Interviewer: The target is a PqqD family protein from Actinomycetes, possibly a single domain of it: MTPDSVPVPRLDVRFRNIRGQVLIARGEDALELTEAAAFVFRRIDGTRTVRRIGEELAAEYGIGADEAVTDAGDVLTHLAEAGFIGVEAPSS

The starting binder is an antibody Fv, numbered sequentially along each chain: VH: QVELVQSGAEVKKPGESLKISCKGSGYLLKFAVFGWVRQAPGKGLEWMGIIRLIHGRTRYSPSFQGQVTISADKSISTAYLQWSSLKASDTAMYYCARSELVSPFPIFDYWGQGTLVTVSS VL: DIALTQPASVSGSPGQSITISCTGTSSVIGNKNLVSWYQQHPGKAPKLMIYEVSKRPSGVSNRFSGSKSGNTASLTISGLQAEDEADYYCSSVISGTSHLVFGGGTKLTVL

Computed backbone of the complex, before any changes:
Amino acid sequence: MTPDSVPVPRLDVRFRNIRGQVLIARGEDALELTEAAAFVFRRIDGTRTVRRIGEELAAEYGIGADEAVTDAGDVLTHLAEAGFIGVEAPSS
Amino acid sequence: QVELVQSGAEVKKPGESLKISCKGSGYLLKFAVFGWVRQAPGKGLEWMGIIRLIHGRTRYSPSFQGQVTISADKSISTAYLQWSSLKASDTAMYYCARSELVSPFPIFDYWGQGTLVTVSS
Amino acid sequence: DIALTQPASVSGSPGQSITISCTGTSSVIGNKNLVSWYQQHPGKAPKLMIYEVSKRPSGVSNRFSGSKSGNTASLTISGLQAEDEADYYCSSVISGTSHLVFGGGTKLTVL
Repeated sequence: MTPDSVPVPRLDVRFRNIRGQVLIARGEDALELTEAAAFVFRRIDGTRTVRRIGEELAAEYGIGADEAVTDAGDVLTHLAEAGFIGVEAPSS
Repeated sequence: QVELVQSGAEVKKPGESLKISCKGSGYLLKFAVFGWVRQAPGKGLEWMGIIRLIHGRTRYSPSFQGQVTISADKSISTAYLQWSSLKASDTAMYYCARSELVSPFPIFDYWGQGTLVTVSS
Repeated sequence: DIALTQPASVSGSPGQSITISCTGTSSVIGNKNLVSWYQQHPGKAPKLMIYEVSKRPSGVSNRFSGSKSGNTASLTISGLQAEDEADYYCSSVISGTSHLVFGGGTKLTVL
């Protein structure tokens, strides 16, 4: 993903918070998220770019914006490749 | 099972170059974050930097920026730590560590056995 | 820059509880759950004991617990055993960066 990519939620993904541990599941696949990764995941709405999600991560965690956009992008790329989120196609 | 196997101990002279390795095994290693941690004799742990295997980008501690090179070969799941010119003060144990939790901030849940580097005249 | 301060040593008797502190500025420990704790026995690699202040990885005894209050994180070991004798390091992320830092370490002695 690039900073201008727009991640999209998947309707078949379930979100669970069990004793402070955050899990996402799709079919038989499940993935644990840290609190910071869960923060990134909760920002996925089909309209926020990776850049905007990274800037929100930067503000929330008190880190530099460029580093946060990179870090958020890495989380989002992982989630997309594991099949837990989509990426919006560019508008035609 | 996740495992990190580091290259063997090294005895070097000041001014020599060195490259040490850390090979990971396990499922989904392409998303792995490898970190390097130094421990001088009788001293504490010092974070040196990380590399993300998926794109090869590095981030260095300010104390080590320009002093070492972190690199990786994704095809063999191996991270490297490299000096162009060793100093006696580089004598230390060097650990590699891996973060597999999905996180923007690395959490080192797996560690290699360490590589002892001794630099003396 | 000294970002995380730990006591140099702590001690306790078998069966007791002990607590190891890790104090930073608000820029290092603050309001976010970014503290980890590592155990290191002599001659061995570190082992992750606690992450995100209070979470235990699989396979770590529930005798180990973590907490945070203000700018101080704490590792508590209950039911102290001889095998708990080790060095303990906290870590966190420095605000304004994504750089990780370790505390200076605490030697735990079991008497």

Which site does it address?

Designer: A largely helical surface, where target residues such as A36, L57 and V75 form a nonpolar patch among acidic ones, including E35, D71, D74 and E81. All the structures and binding outcomes we discuss are computed, and none is measured.

Interviewer: The first round combines heavy-chain V102→L in CDR-H3 with light-chain S95→G and S98→N in CDR-L3. What happens?

Designer: Predicted affinity rises, and this becomes the template, the running best on which replacements are made. The longer leucine keeps valine's contacts with target L31 and L33 and also reaches V75, H78 and L79. Light-chain G95 gives up serine's hydrogen bond to the target's G62 backbone. Light-chain N98 trades a bond to target D71 for one to the G64 backbone, and rests against I63 and E67. Since the replacements arrive together, none can take the credit alone.

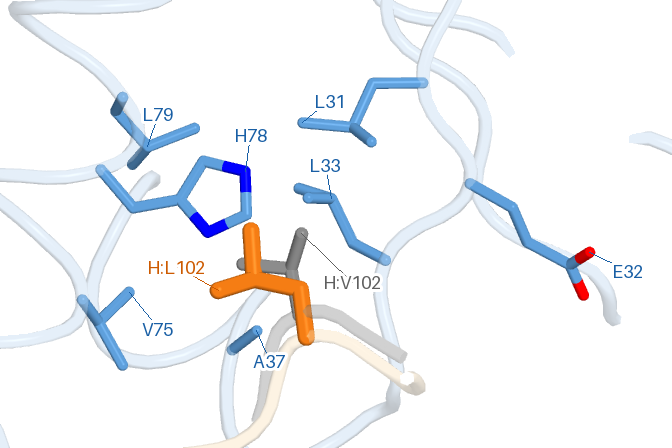
Heavy-chain V102→L, with the old side chain gray, the new one orange, and target residues including L31, L33, V75, H78 and L79 blue. In every panel, a dashed line is a polar contact in that particular model; a bond that most other predictions lack is treated as absent in the text.

Interviewer: What about heavy-chain H55→V, in CDR-H2?

Designer: It outperforms the template in silico and is carried forward. Histidine's hydrogen bond to target D74 gives way to valine packing against D74 and T77. Nearby, heavy-chain I54 now meets target E81, and heavy-chain R57 forms a salt bridge with D74. The compact side chain may let the whole loop settle against this helix.

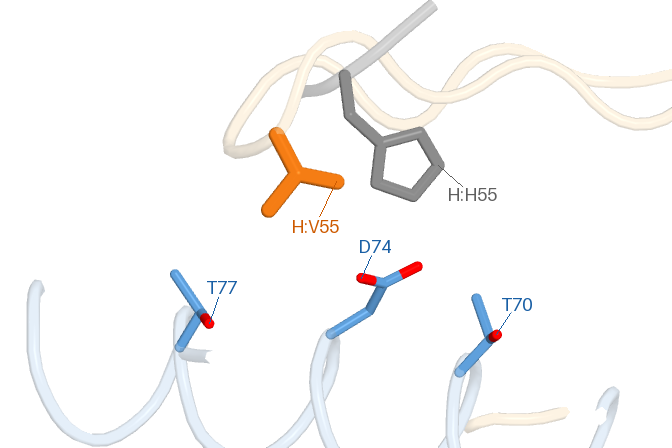
Heavy-chain H55→V beside target T70, D74 and T77.

Interviewer: And its neighbor, heavy-chain I54→R?

Designer: That scores below the template, so isoleucine stays. Arginine turns the packing against target E81 into a salt bridge, but heavy-chain V55 loses target D74, and light-chain backbone bonds to target G62 and E67 disappear. The new charge pair apparently fails to repay the disturbance elsewhere.

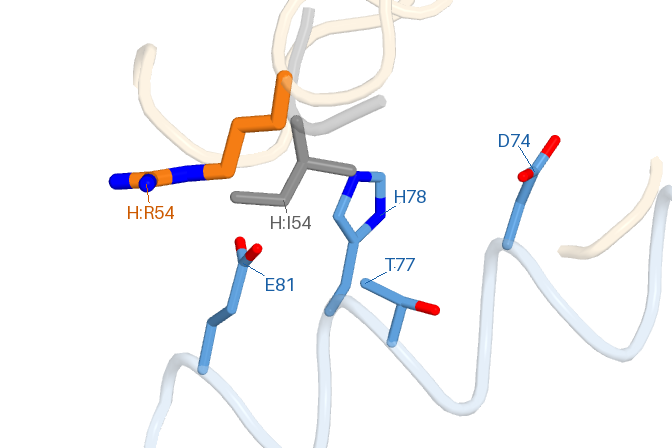
Heavy-chain I54→R with target D74, T77, H78 and E81.

Interviewer: How does heavy-chain S103→A, in CDR-H3, fare?

Designer: Predicted affinity falls sharply. Alanine lies against target T34 just as serine does, yet heavy-chain F105 loses its packing with target Y61, and light-chain K32 its hydrogen bond to that residue's backbone. The serine hydroxyl may help shape the loop, although it has no steady hydrogen bond to the target in the template.

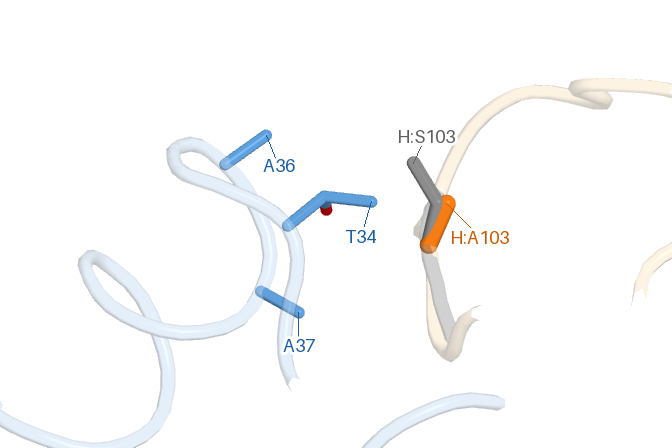
Heavy-chain S103→A near target T34, A36 and A37.

Interviewer: What comes of light-chain G96→D, in CDR-L3?

Designer: It underperforms in silico. Glycine makes backbone hydrogen bonds with target G62 and G64, whereas aspartate only grazes G64 and E67. Bringing a negative charge toward the acidic E67 is a plausible cost.

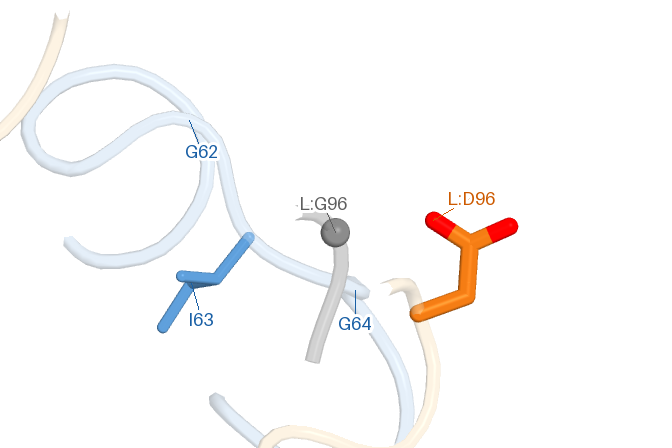
Light-chain G96→D alongside target G62, I63 and G64.

Interviewer: And heavy-chain L101→P, in CDR-H3?

Designer: Predicted affinity falls. The leucine only brushes target T34, and proline gains a backbone hydrogen bond to target H78. However, neighboring heavy-chain L102 loses its backbone bond to T34 and its packing with V75. Proline restricts the backbone, which probably shifts that neighbor.

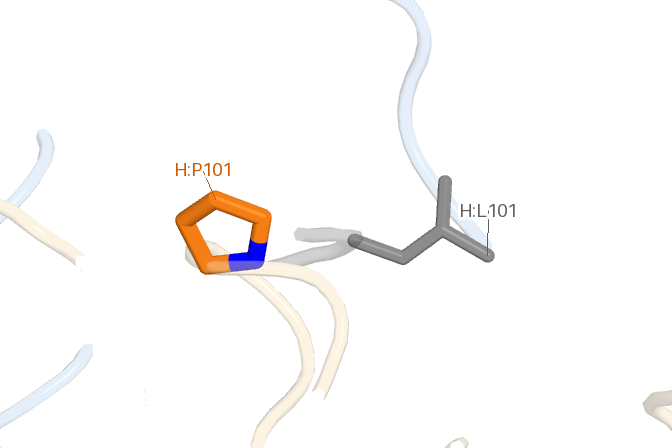
Heavy-chain L101→P, with the old binder laid onto the new pose and no target residue close enough to draw.

Interviewer: What does light-chain E52→M do in CDR-L2?

Designer: It scores far below the template. Glutamate sits against target T34 and E35 and hydrogen-bonds to the E35 backbone, despite the like charges. Methionine cannot match that bond, which may matter more than relieving the repulsion. That is tentative, because the variant cannot be placed reliably on the target.

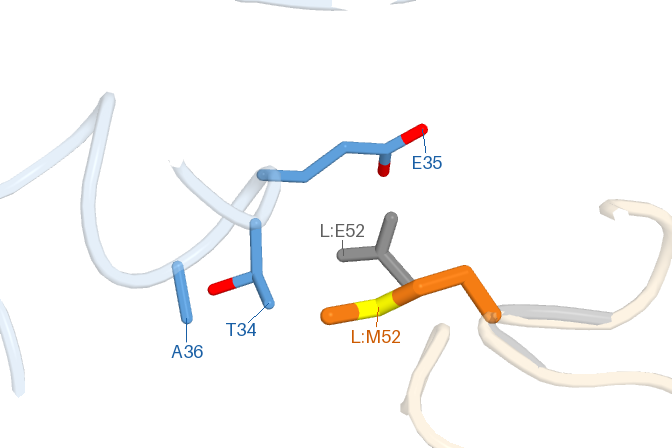
Light-chain E52→M, laid onto the earlier design's pose, with target T34, E35 and A36.

Interviewer: How about heavy-chain S103→F?

Designer: It underperforms by a wide margin in silico. Serine's packing against target T34 becomes only glancing contact with T34, A37 and V75, while heavy-chain P104 loses V75 and heavy-chain F31 loses target E81. The ring seems too bulky here, though size cannot explain the alanine result.

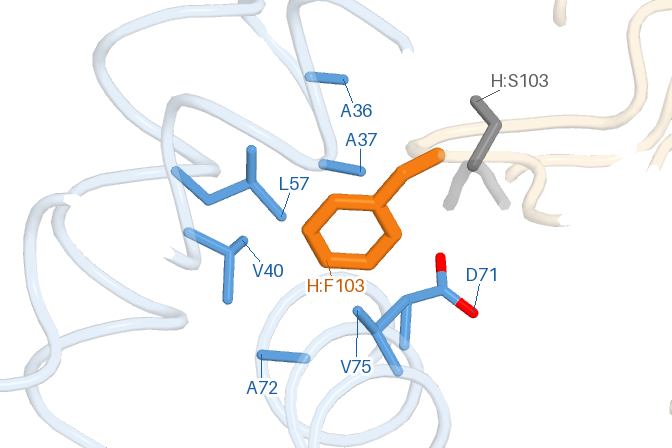
Heavy-chain S103→F among target residues including A36, A37, L57, D71 and V75.

Interviewer: And heavy-chain L28→N, in CDR-H1?

Designer: Predicted affinity is essentially unchanged, and the template keeps leucine. Neither residue makes lasting contact with the target, which probably explains why the switch to a polar side chain matters so little.

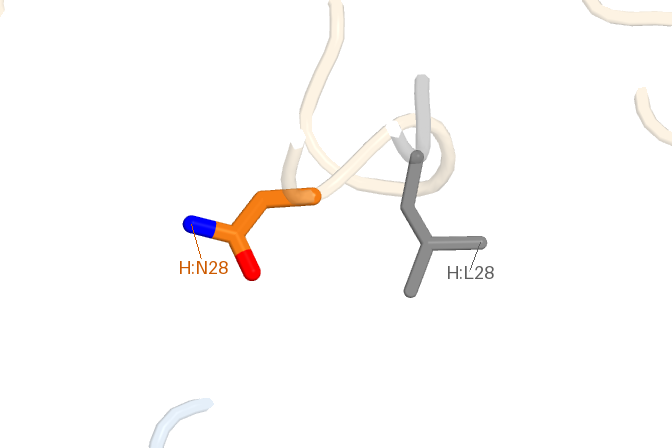
Heavy-chain L28→N, with no target residue near enough to draw.

Interviewer: What happens with heavy-chain L102→A?

Designer: It scores about level with the template, which stays as it is. Leucine has a backbone bond to target T34 and nestles against A37, V75, H78 and L79, while alanine merely skims that area. The contacts don't explain why this costs so little, and it cautions against crediting leucine for the first round's gain.

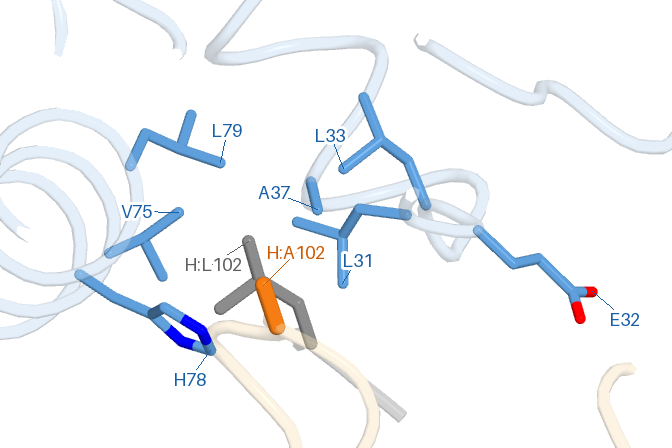
Heavy-chain L102→A facing target residues including A37, V75, H78 and L79.

Interviewer: Suppose heavy-chain I54→R and S103→A are combined with light-chain G96→D?

Designer: Predicted affinity falls steeply. In the template these positions touch target E81, T34 and the G62 to G64 loop, respectively, but the variant has no dependable pose to compare. Each replacement underperforms alone, and together they show no sign of rescuing one another.

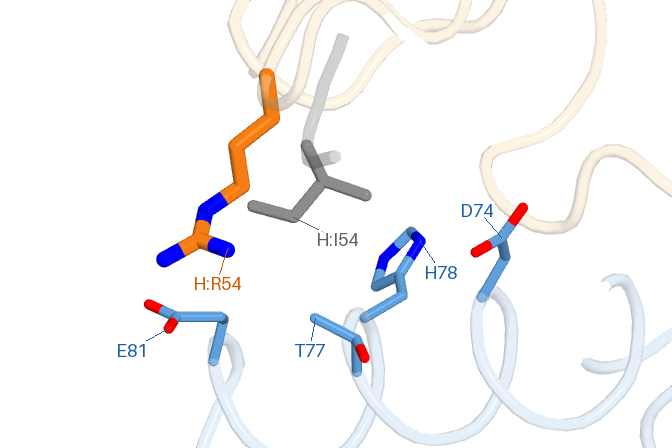
Heavy-chain I54→R, laid onto the earlier design's pose, with target D74, T77, H78 and E81.

Interviewer: What about heavy-chain R59→N in CDR-H2 and L102→F in CDR-H3, plus light-chain K55→H in CDR-L2?

Designer: The combination scores below the template. Heavy-chain N59 loses arginine's salt bridge to target D71. Light-chain H55 touches and hydrogen-bonds to target E35, but lacks lysine's salt bridge there and its bond to the G20 backbone. The phenylalanine lies against target L31, L33, V75, H78 and L79, retaining backbone bonding to T34. Losing charge pairs on an acidic surface is a reasonable suspect, but no replacement is isolated.

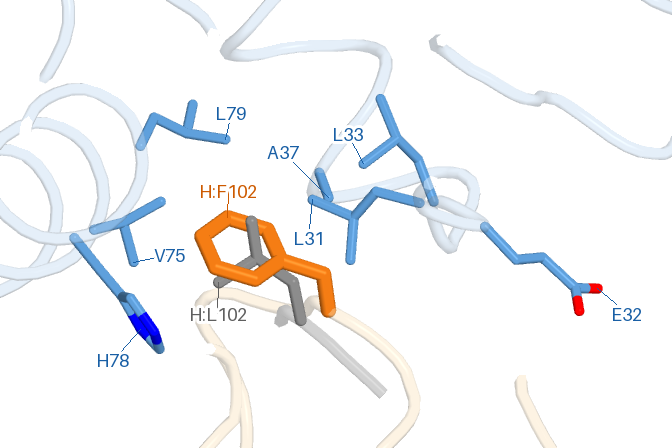
Heavy-chain L102→F with target residues including L31, L33, V75, H78 and L79.

Interviewer: How does light-chain G96→K compare?

Designer: Predicted affinity holds roughly steady, and glycine stays. Like aspartate, lysine loses the backbone bonds to target G62 and G64, but here light-chain G95 picks up one to G64. That compensation, or the absence of a negative charge, may be why lysine is tolerated and aspartate is not.

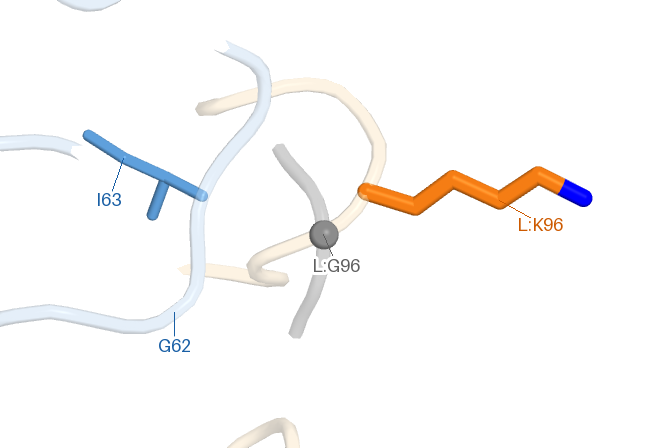
Light-chain G96→K next to target G62 and I63.

Interviewer: And light-chain Y51→K, in the framework?

Designer: It performs about the same in silico and is not adopted. Tyrosine hardly reaches target E32, whereas lysine forms a salt bridge with it. Meanwhile heavy-chain V55 and P104 lose their packing against target D74 and L57, respectively. These changes may cancel, and surface salt bridges often add little because water already solvates both charges.

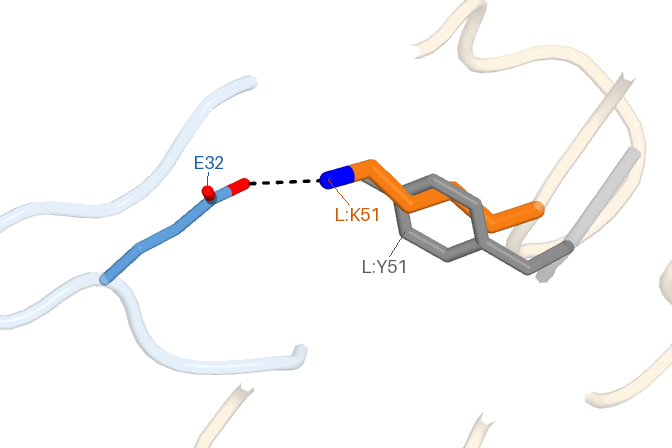
Light-chain Y51→K beside target E32.

Interviewer: What do heavy-chain I54→R, L101→P and S103→A do together?

Designer: They score far below the template. Arginine only brushes target T77, without the E81 salt bridge it makes alone. Proline has no stable target contact, and alanine scarcely meets T34. The contacts these replacements gain singly do not survive in combination.

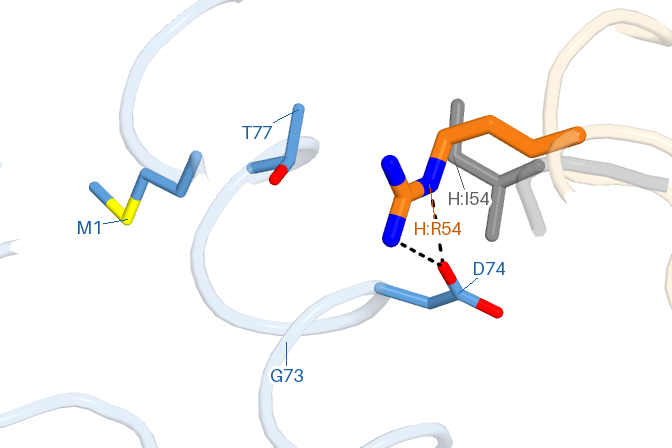
Heavy-chain I54→R, with the old binder laid onto the new pose, near target M1, G73, D74 and T77.

Interviewer: And heavy-chain S103→V?

Designer: Predicted affinity falls a long way. Valine gives up serine's packing against target T34 and just grazes V75. Heavy-chain L102 loses its backbone bond to T34, and light-chain K55 its salt bridge to target E35. Taken with alanine and phenylalanine, this suggests the position needs a side chain that is both small and polar.

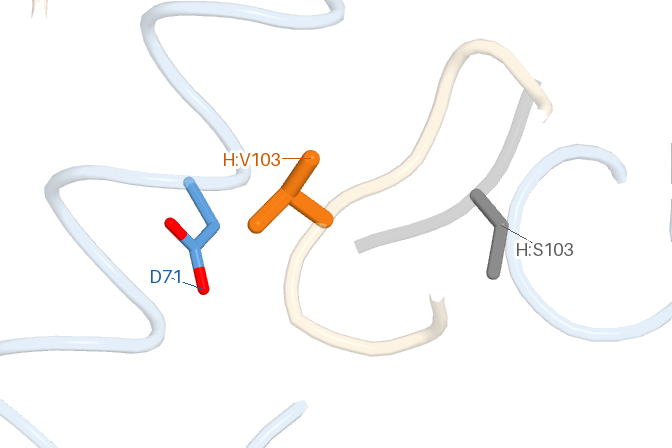
Heavy-chain S103→V, with the old binder laid onto the new pose, near target D71.

Interviewer: Which design comes out best overall?

Designer: The template from the second round, carrying heavy-chain H55→V and V102→L with light-chain S95→G and S98→N. Its predicted affinity is far above the starting design's, and its interface is modelled with confidence.

Its sequence is: VH: QVELVQSGAEVKKPGESLKISCKGSGYLLKFAVFGWVRQAPGKGLEWMGIIRLIVGRTRYSPSFQGQVTISADKSISTAYLQWSSLKASDTAMYYCARSELLSPFPIFDYWGQGTLVTVSS VL: DIALTQPASVSGSPGQSITISCTGTSSVIGNKNLVSWYQQHPGKAPKLMIYEVSKRPSGVSNRFSGSKSGNTASLTISGLQAEDEADYYCSSVIGGTNHLVFGGGTKLTVL

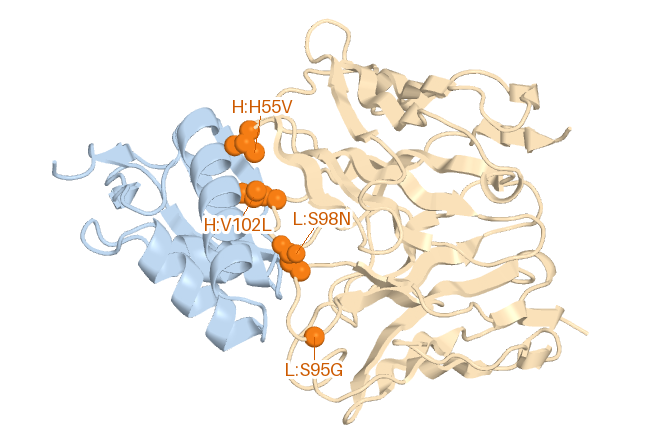
The whole final complex, with the target pale blue, the binder pale orange and the side chains that differ from the start as orange spheres.

Interviewer: So what does this target want from a binder?

Designer: The predictions favor a CDR-H3 that lays nonpolar heavy-chain P104 and F105 over target A36, A37, L57, Y61, I63 and V75, with serine kept at heavy-chain 103 beside target T34. Heavy-chain 102 is more forgiving, accepting leucine or alanine.

Along the target's acidic helix, they favor compact valine at heavy-chain 55, isoleucine at 54 and phenylalanine at 31, with heavy-chain R52, R57 and R59 pairing with target D74 and D71. The favored light chain keeps E52 bonded to the target's E35 backbone, K55 paired with that residue's charge, and polar N98 beside target E67 and D71. Light-chain 96 takes glycine or lysine.

They disfavor nonpolar replacements at heavy-chain 103, proline at heavy-chain 101, arginine at heavy-chain 54, methionine at light-chain 52 and aspartate at light-chain 96. Even on this acidic surface, an added salt bridge need not raise predicted affinity when existing contacts are lost along the way.